Designing an antibody against a DUF1508 domain-containing protein

The target is a DUF1508 domain-containing protein from Actinomycetes, possibly a single domain of it. Its site spans strands and loops, mixing basic and acidic side chains with tryptophans and other nonpolar groups.

Target sequence: MSVQVSCSGMIDPVDAINKSNVQSAVVEGRTLELRQGDVGGVQHAWARLSDAHDGDVVWLEISGDGGKTWIKCDRRTIRAGRRNYTDAQRTVNDAQVCMRAVAQLGDSRYQTAAWC

Starting antibody Fv: VH: QVQLVESGGGLVQPGGSLRLSCAASGFIIRYSDMSWVRQAPGKGLEWVSAIESGGGDTYYADSVKGRFTISRDNSKNTLYLQMNSLRAEDTAVYYCARESQTISDSFPLEVWGQGTLVTVSS VL: QSALTQPASVSGSPGQSITISCTGTSSGGINFDYISWYQQHPGKAPKLMIYGASSRASGVSNRFSGSKSGNTASLTISGLQAGDEADYYCSSSSVRELSYVFGTGTKVEIK

This is the structural model for those sequences.
Amino acid sequence: MSVQVSCSGMIDPVDAINKSNVQSAVVEGRTLELRQGDVGGVQHAWARLSDAHDGDVVWLEISGDGGKTWIKCDRRTIRAGRRNYTDAQRTVNDAQVCMRAVAQLGDSRYQTAAWC
Amino acid sequence: QVQLVESGGGLVQPGGSLRLSCAASGFIIRYSDMSWVRQAPGKGLEWVSAIESGGGDTYYADSVKGRFTISRDNSKNTLYLQMNSLRAEDTAVYYCARESQTISDSFPLEVWGQGTLVTVSS
Amino acid sequence: QSALTQPASVSGSPGQSITISCTGTSSGGINFDYISWYQQHPGKAPKLMIYGASSRASGVSNRFSGSKSGNTASLTISGLQAGDEADYYCSSSSVRELSYVFGTGTKVEIK
């Protein structure tokens, strides 16, 4: 049994309130974070890569089947002077809907634990 | 149901310009990583250009840098390739393609249009 | 300057197995974990067959299998059928710059 998920409706979390990390990992001197916060009174999650270097890549992954398969959303190459975080997707209070932050550093891929 | 349809190909003289369109249906182009790939008659596939879903960064093969511009219009759900200073070697069928969103450990081009022919000839 | 080289053609009889090679170097920016294989019939768009070097795309027959070793990726087609007669391309992607390199292409012929 699964829930349909998509990248539709993602928004910039710049004005999110009550922000915190729900998952994180330190990878090659960067901190890969799954962030949560409220945008317009609705909880959202997004990926952030702190201490990133130029050319690092970050994206959000969303699962509707409890972490068995994932869709990739909002892939961003980090550049000097640009955002180090993705747009945010609404969370769902359903154990089948999971999110994780993903980064590509050169040839190495890293991800946070799933947050369901 | 997911579909890409290219248009705008045709005959153009060297030094001319042409704008290709790629209309997307069954998904929202704003949230997709998209590429143009071309194939000269009787030849292999050559990647041309890509645009990222996040932030809209663009990338180009060396053979087209400075002459071609990839863009999208999210309100029309359409990808574009503006081709300037066209040369005979740009003659090809041009495909638009979407990177898979469901394959997370690699980045294959999963959805392809049927292509539009550009002929650059005097 | 292409980083991925394939034989120009491979042939086999109906029911046989054939293997198509795709060879490059890691110093040329090729990550063989990201190798994909595409099938293209004449006049048609490419179709994704294999991704991640060895995983079959949805709906692709288990007669198609992929592998990698060193700087070579391979596509094996078992039980050759007339419908397998097509051009086949390997490809790799660069995540850093969102770009692709296609192999030189292989025509599969059924005798």

All structures and binding effects here are computed, and none is an experimental finding. Numbering is sequential along each chain. Binder residues carry VH or VL, and unprefixed residues belong to the target. Each candidate is built on the running best and compared with it.

1. What does VL D33->K do? It outperforms the starting design in silico. The aspartate has no lasting target contact, while the lysine hydrogen-bonds to the backbone of D107. Trading a negative charge for a positive one plausibly suits this acidic spot. The candidate becomes the running best.

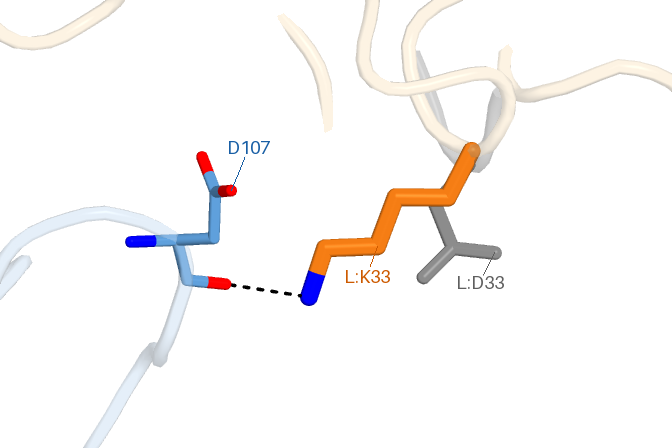
VL D33->K beside target D107, with the old side chain gray, the new one orange and target residues blue. Here and below, any dashes link polar atoms that lie close in one sampled model; the discussion ignores those that don't recur across predictions.

2. How does VH I28->T + VH E52->Q fare? The pair brings a predicted gain and is carried forward. VH I28 only grazes S8, whereas the threonine hydroxyl hydrogen-bonds to it. VH Q52 gives up the glutamate's salt bridge with R75 but keeps its hydrogen bonds to the side chain and backbone of T77. Nearby, VH Y31 gains contact with D74 and D87. Either replacement could account for the gain.

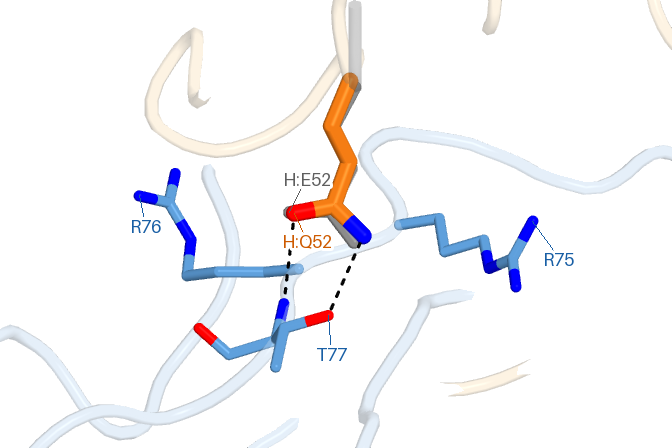
VH E52->Q with target R75, R76 and T77.

3. What about VH D33->L + VH S100->Q? This candidate is far inferior by the score and is dropped. In the running best, VH D33 forms a salt bridge with R75, and the VH S100 backbone bonds to K72. Leucine cannot pair with a charge, which may matter, but the candidate has no reliable modelled placement from which to judge.

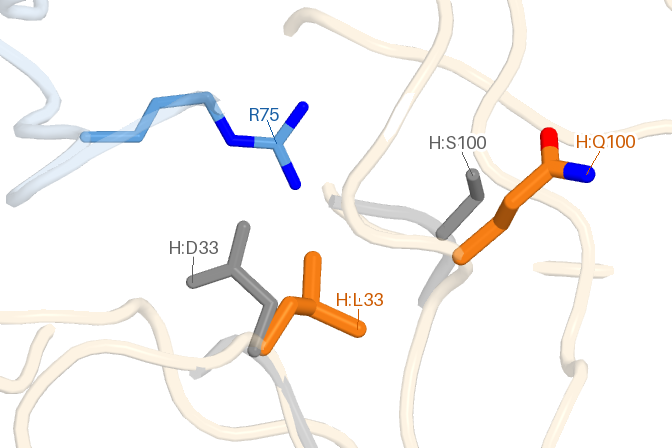
VH S100->Q + VH D33->L, with target R75.

4. What follows from VH Y31->E + VH Q101->R + VH S106->E? A large predicted loss, so the running best stays. The tyrosine lies against C7, M10, D74 and D87, hydrogen-bonding to D87 and the M10 backbone. Glutamate touches C7 and bonds to S8 but loses the rest, and its charge probably suits the two aspartates poorly. VH R101 keeps the backbone bond to K72, and VH E106 adds one, so position 31 is the likeliest cause, though it is not isolated.

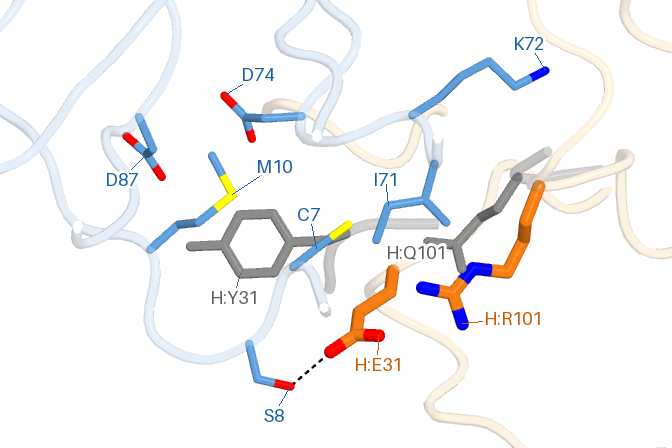
VH Y31->E + VH Q101->R among target C7, S8, M10, K72, D74 and D87.

5. Does VL V95->I make a difference? The score is essentially level, and the valine stays. Valine rests against Q104, with a backbone hydrogen bond to R75. Isoleucine loses that bond but spreads over V57, W59, R75 and Q104, so broader packing brings no net predicted benefit.

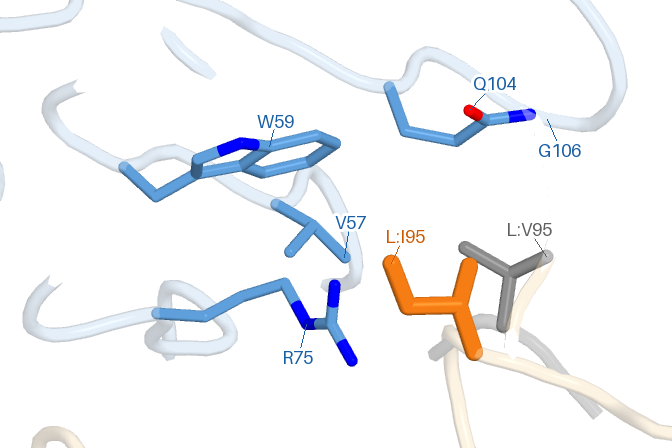
VL V95->I with target V57, W59, R75 and Q104.

6. What happens with VH Y59->K + VL Y34->F + VL S94->D? The set is predicted to be harmless, but offers no gain and is not kept. VH K59 trades a hydrogen bond to R79 for a like charge beside it. VL F34 lacks the hydroxyl that bonds to Q104, and VL D94 loses the serine's faint touch on R75. The contacts do not explain the tie, though these edge bonds may simply count for little.

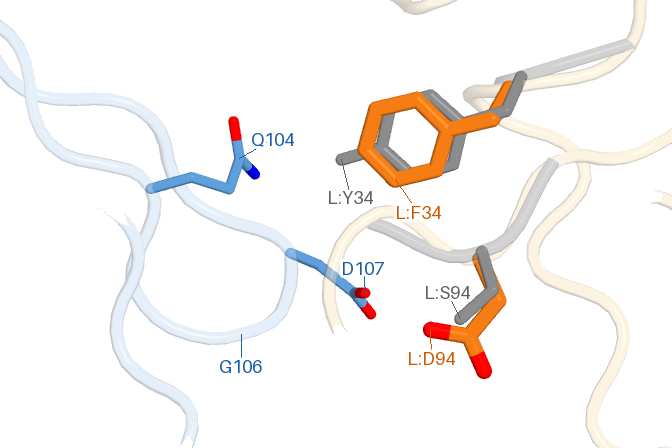
VL Y34->F + VL S94->D near target Q104, G106 and D107.

7. How does VH S104->T + VH F107->L + VL V95->I compare? It is superior by the score, and all three replacements enter the running best. VH T104 keeps the serine's hydrogen bond to R109 and trades the one to E61 for packing against E61 and W70, plausibly through its added methyl. VH L107 stays on R75 but leaves W59. VL I95 makes the same contacts as valine here and was neutral alone, so the gain probably comes from one or both VH replacements.

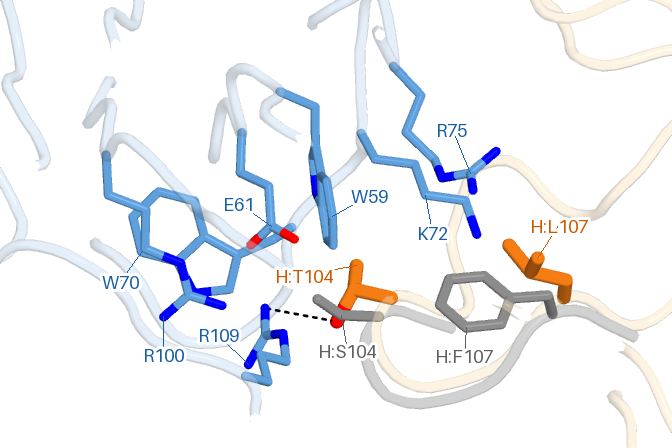
VH S104->T + VH F107->L with target W59, E61, W70, R75 and R109.

8. What comes of VH Y31->W + VH G54->Q + VH T104->Q? The candidate underperforms badly in silico and is discarded. VH W31 still covers the patch around C7 and bonds to D87, but loses the bond to the M10 backbone. VH Q54 trades glycine's backbone pairing with R75 for a bond to R76. VH Q104 bonds to E61 but leaves W70 and R109. VH R30 also loses its salt bridge with D74. All three side chains are larger and may disturb a close fit, but none can be singled out.

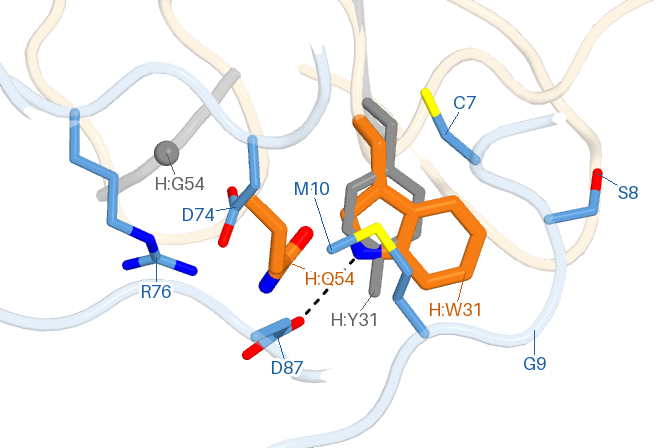
VH Y31->W + VH G54->Q with target C7, M10, D74, R76 and D87.

9. Does VH Q101->I + VL A57->P change anything? The prediction hardly moves, and neither is adopted. VH I101 loses the glutamine's packing on I71 but keeps the backbone-to-backbone bond with K72, which suggests that the main chain matters most here. VL position 57 stays clear of the target with either residue.

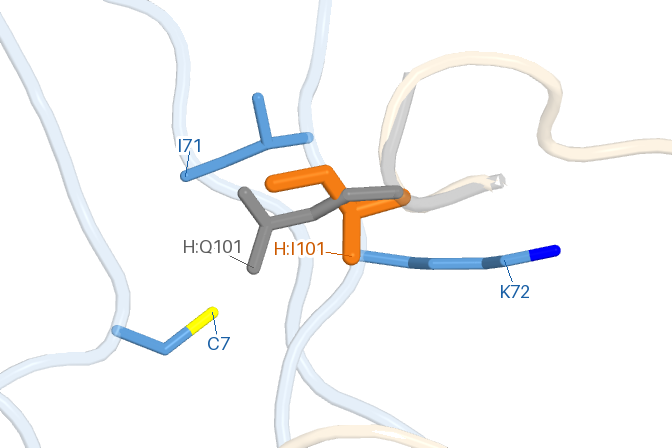
VH Q101->I with target C7, I71 and K72.

10. What is the effect of VH Q52->E + VH Q101->V + VL I95->L? The combination is predicted to be very harmful and is set aside. VH E52 regains the R75 salt bridge and keeps its T77 bonds. VH V101 leaves I71 but still pairs with the K72 backbone, and VL L95 reproduces the isoleucine's contacts. Elsewhere, VL K33 and VL Y34 lose their bonds to D107 and Q104. These modest changes do not readily explain so large a drop.

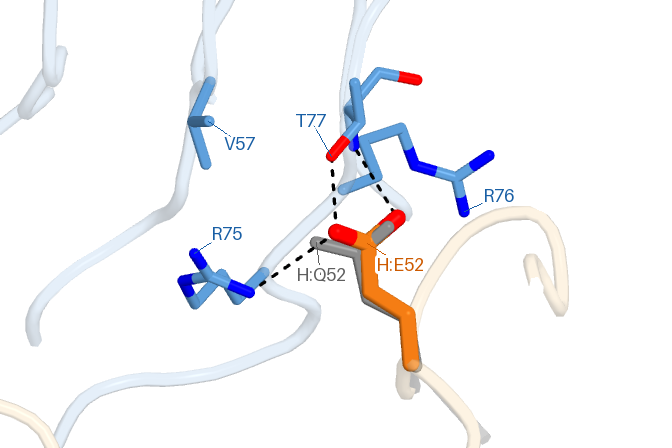
VH Q52->E with target V57, R75, R76 and T77.

11. And VH Q52->E + VH T104->S? This is also a large predicted loss, leaving the running best unchanged. VH S104 holds none of the threonine's contacts with E61, W70 and R109. VH E52 again forms a salt bridge with R75, but VH D33 loses its own, so the two acids may compete. Together with candidates 2 and 10, this points toward glutamine over glutamate at VH position 52, although that replacement is never made alone.

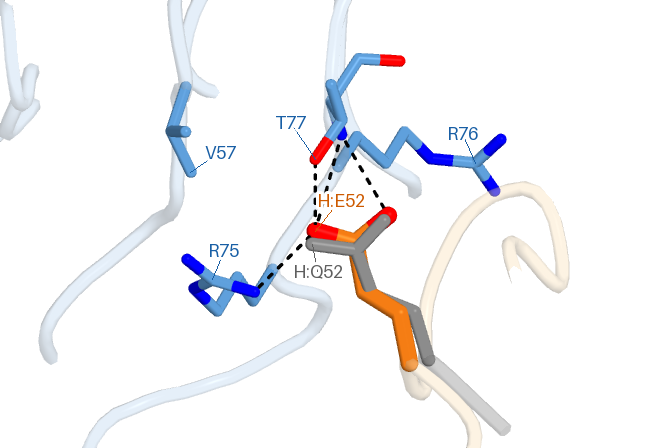
VH Q52->E beside target V57, R75, R76 and T77.

12. Where does VH L107->G + VL Y34->Q land? It underperforms in silico and is not retained. Glycine removes the leucine's packing on R75, and VL Q34 loses the hydrogen bond to Q104. The VH S100 backbone also lets go of K72. Since candidate 6 tolerates losing the Q104 bond, the missing leucine seems the likelier cause, though the tyrosine ring could also matter.

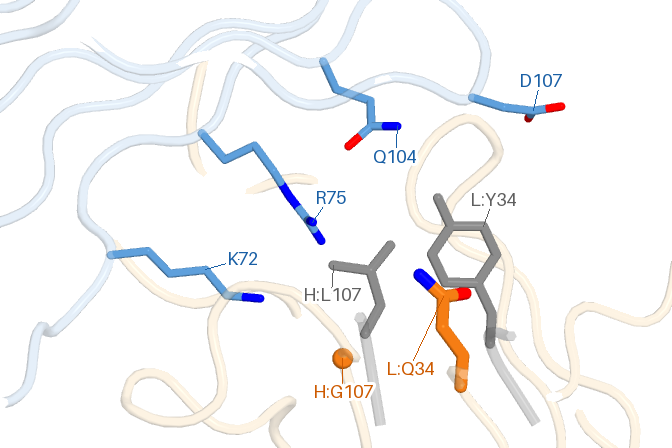
VH L107->G + VL Y34->Q with target K72, R75, Q104 and D107.

13. What does VL I95->G do? It is predicted to be harmless, with no gain, so the isoleucine remains. Glycine loses the backbone bond to R75 and only brushes Q104. Like candidate 5, this suggests that side-chain size here has little influence.

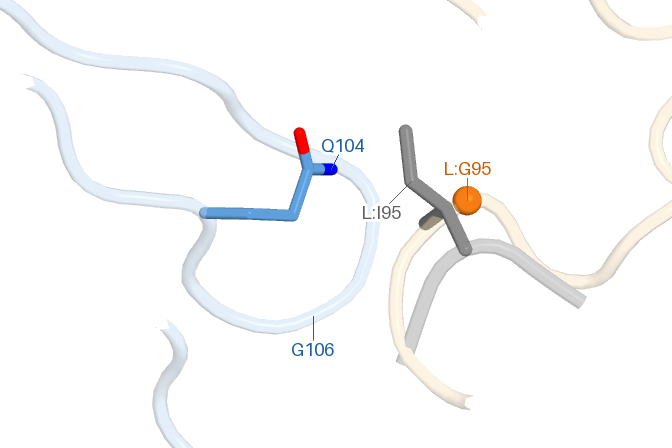
VL I95->G near target Q104 and G106.

14. How about VH G54->R + VH G55->A? The pair is far inferior by the score and is dropped. The glycines make backbone bonds with R75 and R82, respectively, and both bonds disappear. VH R54 instead lies on D74, bonds to the M10 backbone and forms a salt bridge with D87, while VH A55 rests on R76. VH R30 loses its D74 salt bridge, as in candidate 8. A side chain at VH position 54 may displace it, or this turn may need glycine's flexibility.

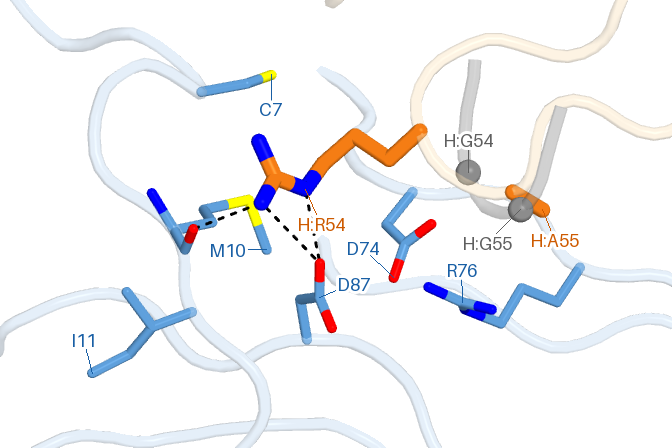
VH G54->R + VH G55->A with target M10, D74, R76 and D87, the old binder overlaid on the new pose.

15. What does VH Q52->W bring? A large predicted loss, and the glutamine stays. Tryptophan lies against V57 and R75 but loses the R76 packing and the hydrogen bonds to T77, while VH D57 loses its salt bridge with R79. As the only replacement, it bears the cost, probably because a bulky ring cannot stand in for a compact hydrogen-bonding group.

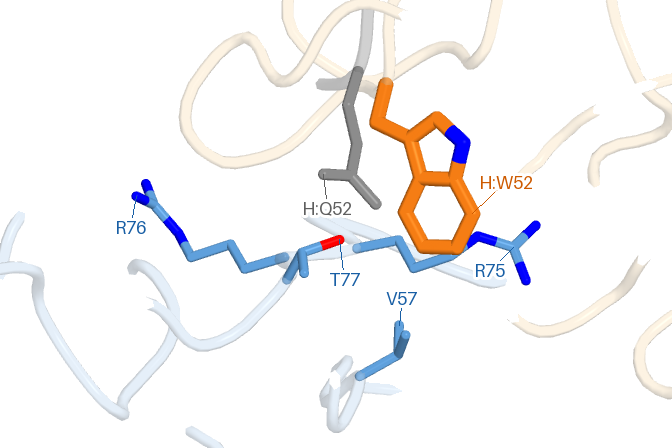
VH Q52->W with target V57, R75, R76 and T77.

The overall best is candidate 7, which carries VH I28->T + VH E52->Q + VH S104->T + VH F107->L + VL D33->K + VL V95->I. It far outperforms the starting design in silico, and its interface is predicted with confidence.

Final sequence: VH: QVQLVESGGGLVQPGGSLRLSCAASGFTIRYSDMSWVRQAPGKGLEWVSAIQSGGGDTYYADSVKGRFTISRDNSKNTLYLQMNSLRAEDTAVYYCARESQTITDSLPLEVWGQGTLVTVSS VL: QSALTQPASVSGSPGQSITISCTGTSSGGINFKYISWYQQHPGKAPKLMIYGASSRASGVSNRFSGSKSGNTASLTISGLQAGDEADYYCSSSSIRELSYVFGTGTKVEIK

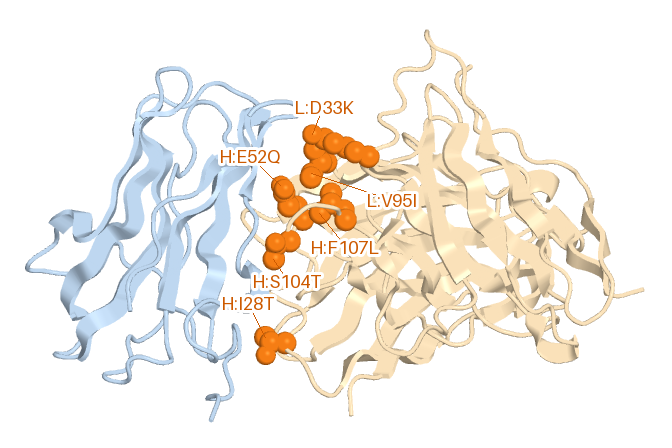
The final complex, with the target pale blue, the binder pale orange and side chains that differ from the start as orange spheres.

The predictions favor a binder that follows the target from K72 to T77 with backbone hydrogen bonds, supplied by VH S53, VH G54 and the loop around VH Q101. Around these sit complementary charges: VH E99 for K72, VH D33 for R75, VH D57 for R79 and R82, and VH R30 for D74 and D87.

The clearest predicted preferences are lysine over aspartate at VL position 33, near D107, and glutamine over tryptophan at VH position 52, against T77. Combined replacements also point to tyrosine at VH position 31, glycines at VH positions 54 and 55, threonine at VH position 104 and a nonpolar side chain at VH position 107. VL position 95 appears tolerant, as does VH position 101 while its backbone bond holds. The predictions argue against bulk at VH positions 52 and 54 and, less directly, against acids at VH positions 31 and 52, even where the new residue gains a salt bridge.